Target, the IIA subunit of a glucose-subfamily PTS system from Eubacteriales: MFHFGRKKSEPARVVATQTGKAVALSDVPDEAFAQKMLGDGVAILPSEGTVVSPVEGEIVEVLDSLHAYGIHTKDGLDILVHIGINTVELKGEGFKAFVKVGDQVKAGDKLAEVDLALLKEKGFPAYTPIIITNSDAVKSMETTLGDTKAGETVVLTYQV

Starting design, a 63-residue minibinder: MKPFKILYYMKKKGLKSIDIIEILFVLFKRRRKNESEKEEFKELLKDVFPDFNEKVEELIKKL

Here is the predicted structure of the unmutated complex.
Amino acid sequence: MFHFGRKKSEPARVVATQTGKAVALSDVPDEAFAQKMLGDGVAILPSEGTVVSPVEGEIVEVLDSLHAYGIHTKDGLDILVHIGINTVELKGEGFKAFVKVGDQVKAGDKLAEVDLALLKEKGFPAYTPIIITNSDAVKSMETTLGDTKAGETVVLTYQV
Amino acid sequence: MKPFKILYYMKKKGLKSIDIIEILFVLFKRRRKNESEKEEFKELLKDVFPDFNEKVEELIKKL
């Protein structure tokens, strides 16, 4: 009976998807994301168009417009990376995918490239939510806001 | 069922987001469901997102 007080697993780390600035979900100009209707997380306001995986896992979704990616982690979480706001309406214009469903990725592996100048020209906000869609499976979560470097800066930690 | 809860909440609050329609469809498609649940989901999508009828119909064809 010596399992009482067993150490918890170290917190899992979520790194920035893009170089830019990590902001609260409440700053995202879309009420569904801002009110955490799809889950809890953080968002990146990017300064560069390269998008990398925030976690290690399997690609389980690449949406037809190439603007959103689902990653399933080994600890059973479903991570949504949604590039920009209303960007499904671009129908793939300005996006290039570097992964497909079934691919295994490490944190920092390239997912996509987005043309930020095109988003700005057409009036699409570039805020990029990183959402744990099954966040009720998470016991604790902590975000870290501020300047980010893609694939390097930890923006969220969690424990299952 | 999380997709149904989100849809009912969006209906009650009048919230609209084209991004969320596609994500809700993905979440629903992953679950096991019967024909009654499929019909309920289709009708609720149409009810909640009447301004996005073309997108909703496109997604429904994939069920």
């Amino acid at each position: 009976m010596f399992h009482f007080g067993r150490k918890k697993s170290e917190p899992a780390r979520v790194v920035a998807t893009q170089t830019g600035k990590a902001v609260a979900l409440s700053d995202v100009p879309d009420e569904a994301f801002a009110q955490k209707m799809l889950g809890d997380g953080v968002a990146i306001l990017p300064s560069e168009g390269t998008v990398v995986s925030p976690v290690e896992g399997e690609i389980v979704e690449v949406l037809d417009s190439l603007h959103a990616y689902g990653i399933h982690t080994k600890d059973g979480l479903d991570i949504l990376v949604h590039i920009g706001i209303n960007t499904v309406e671009l129908k793939g214009e300005g996006f290039k995918a570097f992964v497909k469903v079934g691919d295994q990725v490490k944190a920092g592996d390239k997912l996509a490239e987005v043309d930020l100048a095109l988003l700005k020209e057409k009036g699409f906000p570039a805020y990029t939510p990183i959402i744990i869609t099954n966040s009720d499976a998470v016991k604790s979560m902590e975000t870290t806001l501020g300047d980010t470097k893609a694939g390097e800066t930890v923006v969220l930690t969690y424990q299952v | 069922m999380k997709p149904f809860k989100i849809l009912y909440y969006m209906k009650k609050k009048g919230l609209k987001s084209i991004d969320i329609i596609e994500i809700l469809f993905v979440l629903f498609k992953r679950r096991r469901k019967n024909e009654s649940e499929k019909e309920e989901f289709k009708e609720l999508l149409k009810d909640v997102f009447p301004d996005f009828n073309e997108k909703v119909e496109e997604l429904i064809k994939k069920l």

The site combined a hydrophobic patch (target F33, M37, L38, L63, L80 and V88) with histidines H67 and H82 and acids including D30, E61, D64 and D78. The binder laid its second helix across it, with its first helix beside target M37. All structures and outcomes here were computed, and no affinity was measured. Each variant was compared with its parent, the best design up to that point.

With K2→M and S17→V installed, the binder was predicted to be far inferior. Its K2 had hydrogen-bonded to the backbone of target T133, and its loop residue S17 to target D30. Neither new side chain could donate such a bond, and the complex could no longer be modelled reliably.

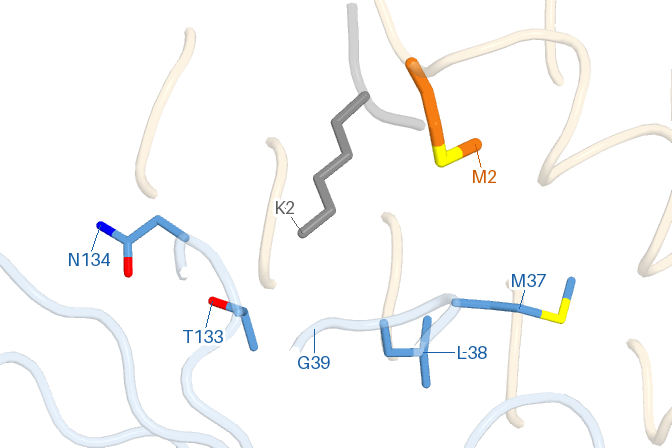
K2→M near target T133 and N134, with the old side chain gray, the new one orange and target residues blue. Throughout, dashed lines are the polar contacts of just the one model drawn; the text counts only contacts that most of the models share.

Following L15→V and E22→D, predicted binding was stronger, and both were kept. In the loop, valine still touched target E31 but no longer M37. On the second helix, the shorter acid retained target L63 and released V88. These lost contacts did not explain the gain.

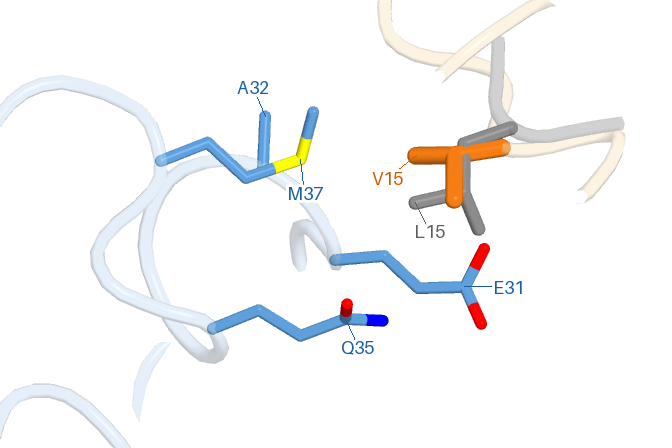
L15→V beside target E31, A32 and M37.

By the model's reckoning, D19→N, F25→Y and V26→I made a stronger binder, which became the parent. The binder's D19 had sat close to the like charge of target D30. Neutral asparagine hydrogen-bonded to D30 instead, and still bonded to the backbone of target N86, plausibly replacing repulsion with attraction. Isoleucine added target L63 to an existing E61 contact, while tyrosine found no lasting partner. No substitution could be credited alone.

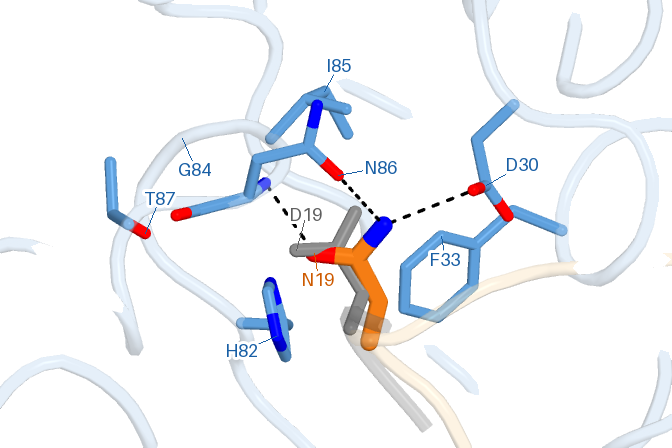
D19→N among target D30, F33, H82 and N86.

The variant carrying M10→F, I18→H and I23→V was predicted to associate far less readily. The binder's I18 had rested against target N86, V88 and E89, whereas the more polar histidine reached only E89, a possible cause. Phenylalanine added target A32 and valine retained target L38 and L80, but the binder's V15 lost its hold on the neighbouring surface.

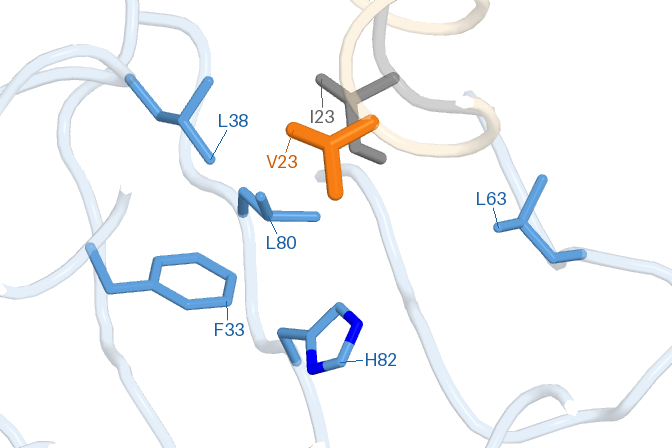
I23→V facing target L38 and L80.

As a result of N53→L and L59→Y in the fourth helix, much predicted affinity was lost. Neither original residue had engaged the target steadily, and tyrosine only grazed target L63 and V88. A salt bridge to target E61 passed from the binder's R30 to its K29. The contacts offered little explanation, though the binder's own packing may have suffered.

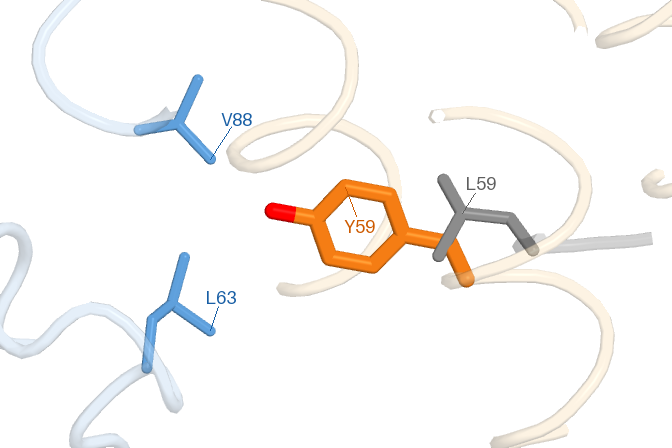
L59→Y near target L63 and V88.

Within the binder, N19→D and K55→L sharply decreased computed affinity. Aspartate regained a hydrogen bond to target H82 but again put a negative charge beside target D30, while leucine on the fourth helix settled against target V88. Repulsion may have contributed, although the pairing left that unproven.

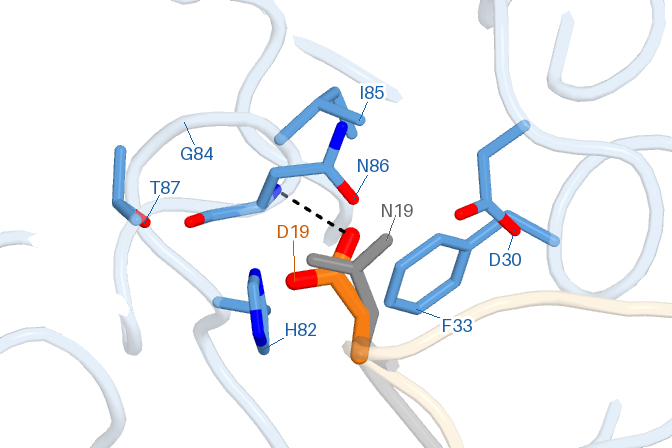
N19→D among target D30, H82 and N86.

With I18→F, N19→M and L27→V in the second helix, the modelled binder was much poorer. Phenylalanine lost target N86, methionine filled the asparagine's place without its hydrogen bonds, and valine reached target T133. The binder shifted, and its S17 released target D30, suggesting that nonpolar bulk could not replace this polar anchoring.

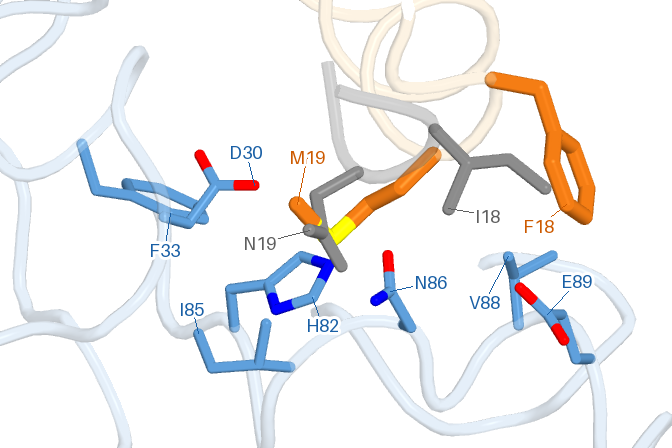
N19→M and I18→F near target D30, N86, V88 and E89.

After K13→Q and I20→A, the binder was expected to hold the target more tightly, and both were carried forward. Glutamine leaned on target M37, which lysine had only brushed. Alanine retained target L38 but gave up A32. The binder's M10 also reached L38, and its D22 gained a hydrogen bond to target H67, so the smaller side chain may have let its neighbours seat better.

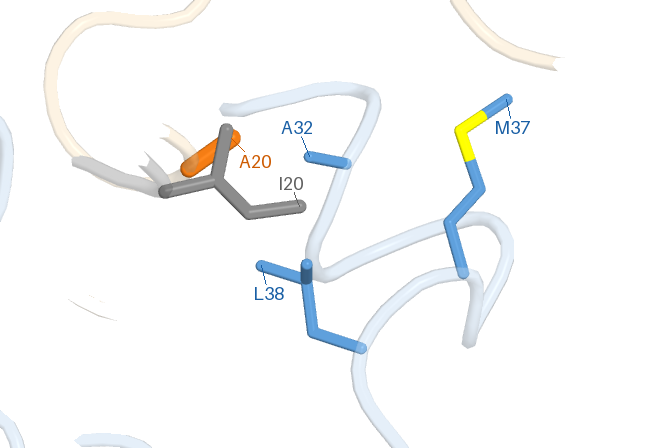
I20→A beside target A32, M37 and L38.

The Y9→E and L27→I variant was computed to be a stronger binder and became the parent. Both positions kept their target partners, M37 and T133 respectively. The visible gains lay elsewhere, as the binder's I23 met target H82 and its R30 hydrogen-bonded to target H72, perhaps through a small adjustment of the second helix.

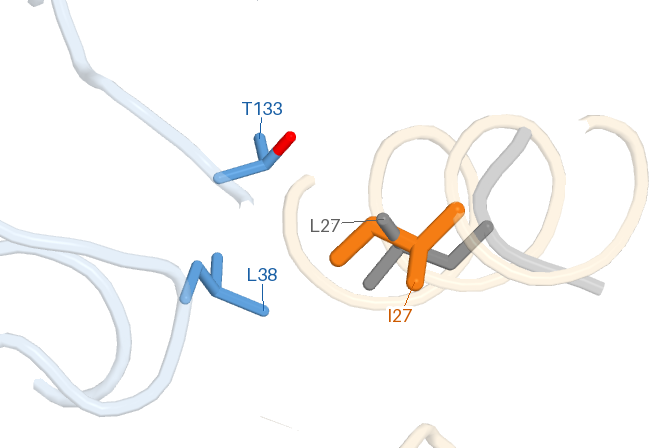
L27→I near target L38 and T133.

Combining I6→V, E9→K and N19→D gave a variant predicted to associate about as readily as the parent, which stayed. Valine and lysine in the first helix both touched target M37, and the binder's Q13 gained a hydrogen bond to target Q35. Aspartate again faced target D30 and bonded to H82. It was therefore tolerable in this setting, possibly because the other substitutions compensated.

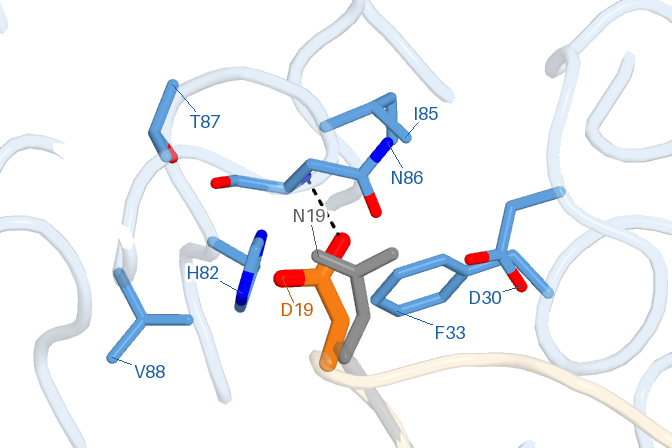
N19→D beside target D30, F33 and H82.

S17→N with E58→Q cost predicted affinity. Asparagine preserved the loop's hydrogen bond to target D30, while glutamine lost the glutamate's marginal contact with target K91. A poorer fit in the loop or weaker charge attraction could have been responsible, but the contacts did not settle it.

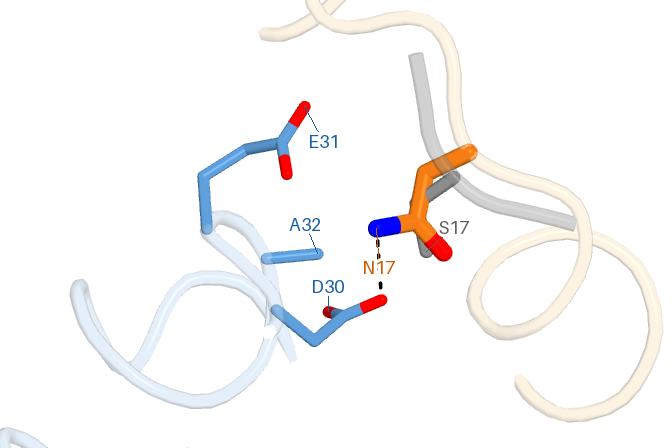
S17→N beside target D30 and E31.

Together, I21→V, I23→A and K55→L increased computed affinity, and all were kept. Position 21 remained without a steady partner, and leucine took over the lysine's contact with target V88. Alanine gave up target F33, L80 and H82, retaining only L38, while the binder's D22 gained a hydrogen bond to H82. Removing bulk may have let that acid approach the histidine. The result also showed that K55→L was not harmful in every setting.

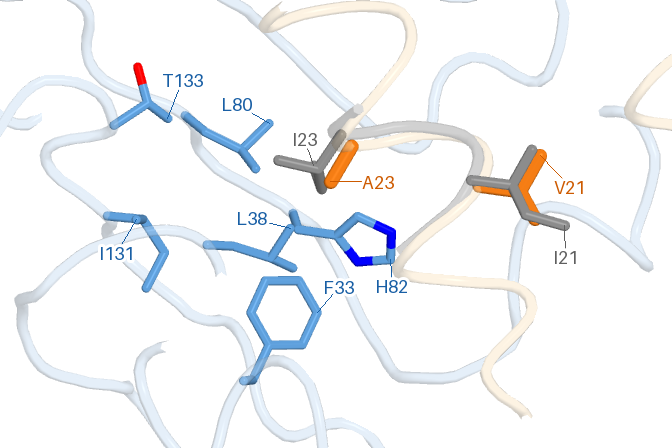
I23→A and I21→V, with target F33, L38, L80 and H82.

With V15→L and E54→D installed, the binder was modelled as roughly equivalent, and neither was adopted. Leucine kept target E31 and exchanged M37 for A32, while aspartate lost a faint contact with target K91. The loop appeared to accept either aliphatic residue.

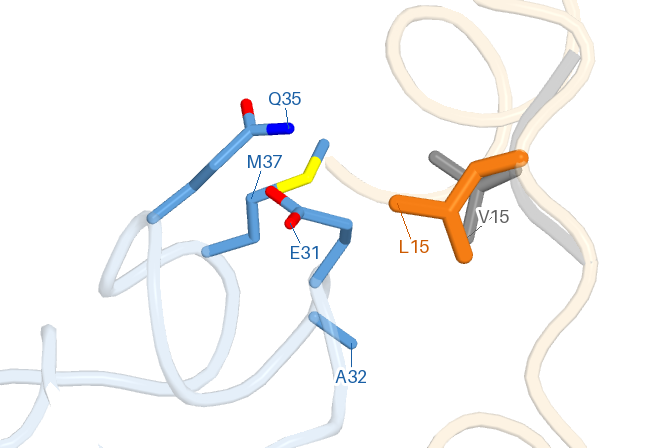
V15→L beside target E31, A32 and M37.

Following N19→V and K62→M, predicted binding was far weaker. Valine still touched target D30, F33 and H82, but could not reproduce the hydrogen bonds to D30 and N86. Methionine removed the fourth helix's salt bridge to target D64. Either loss could have mattered, and a new bridge from the binder's R31 to target D78 evidently did not make up the difference.

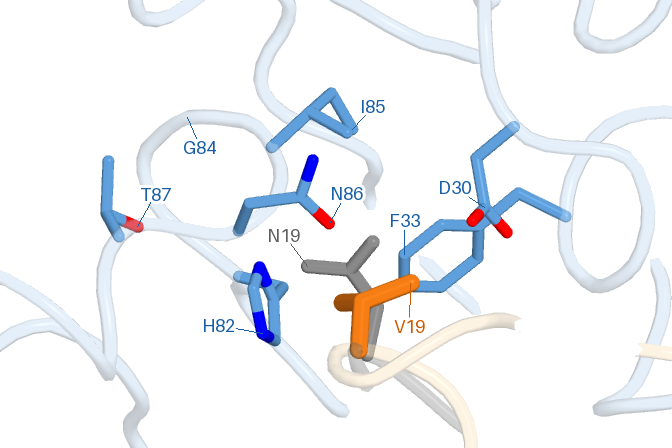
N19→V among target D30, F33, H82 and N86.

The model rated the M10→R and N19→E variant far below the parent. Arginine hydrogen-bonded to target Q35 but lost L38, bringing charge to a hydrophobic surface. Glutamate retained the bond to the backbone of target N86, yet pressed a like charge against target D30. Both were plausible liabilities.

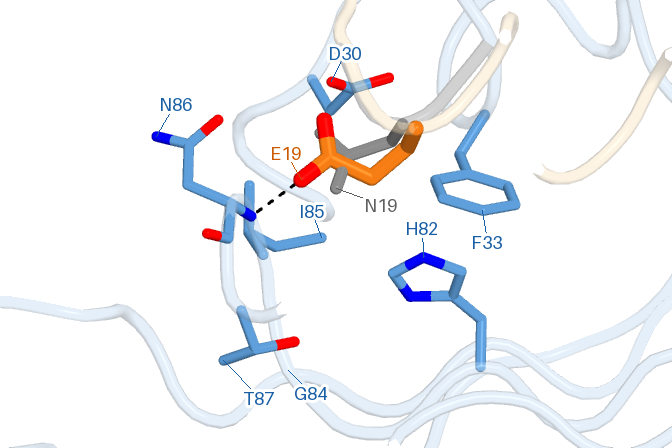
N19→E among target D30, H82 and N86.

Under I6→V and E54→D, predicted affinity was essentially neither gained nor lost, so the parent remained. Valine contacted target M37 more fully than isoleucine had, and aspartate again lost touch with target K91. Both positions seemed peripheral.

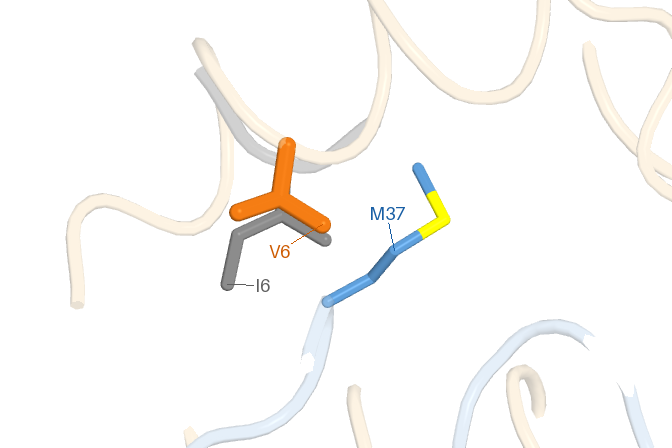
I6→V beside target M37.

S17→R and R30→T decreased the binder's computed affinity. The new loop arginine formed a salt bridge with target D30. At position 30, however, threonine retained only target V60, losing the hydrogen bond to H72 and the salt bridge to D78. That loss may have outweighed the new charge pair, or the loop may simply have suited serine better.

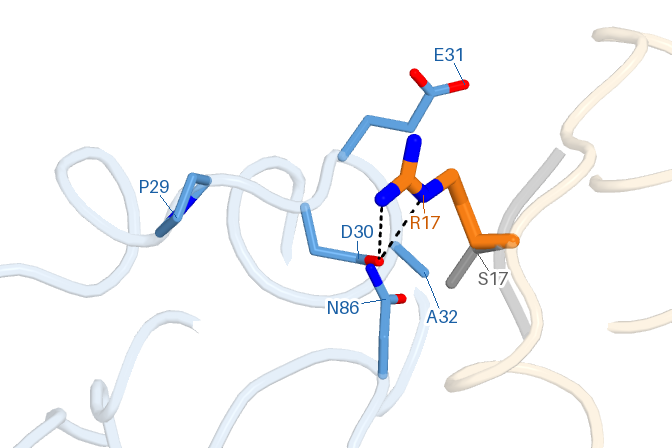
S17→R near target D30 and E31.

The best design was the parent established by I21→V, I23→A and K55→L. It had a confidently modelled interface and was predicted to bind far better than the start: MKPFKILYEMKKQGVKSINAVDALYIIFKRRRKNESEKEEFKELLKDVFPDFNELVEELIKKL

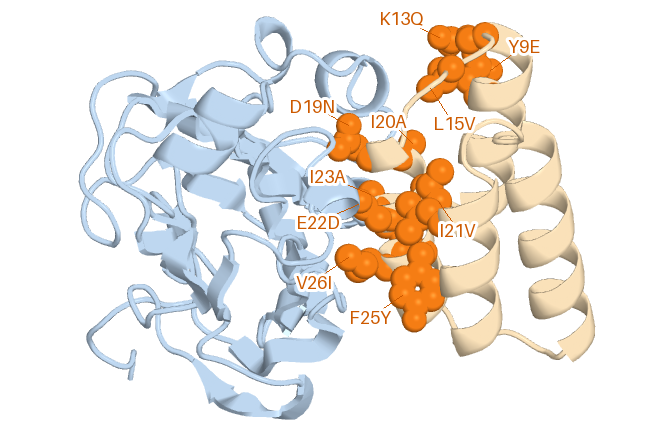
The final complex, with the target pale blue, the binder pale orange and side chains that differ from the start as orange spheres.

The predictions favored a second helix with polar anchors around a compact hydrophobic centre. At one end, the binder's S17 and N19 hydrogen-bonded to target D30, with N19 also holding N86. In the middle, the binder's short acid D22 engaged target H67 and H82. Farther along, its K29, R30 and K62 met target E61, D78 and D64 respectively.

Between these anchors, the favored designs had alanine at binder positions 20 and 23, near target L38, and aliphatic side chains at 18, 26 and 27, against target V88, L63 and T133. Methionine at binder position 10 covered target M37 and L38. Binder positions 6, 15 and 54 appeared to tolerate conservative changes.

The predictions argued against nonpolar residues at binder position 19, and an acid there was at best tolerated. Variants that replaced the binder's M10, S17, I18, R30 or K62 also fared worse, as did the one altering N53 and L59. Because substitutions always came in groups, these preferences were inferences, best supported where they recurred, as at positions 17 and 19 beside target D30.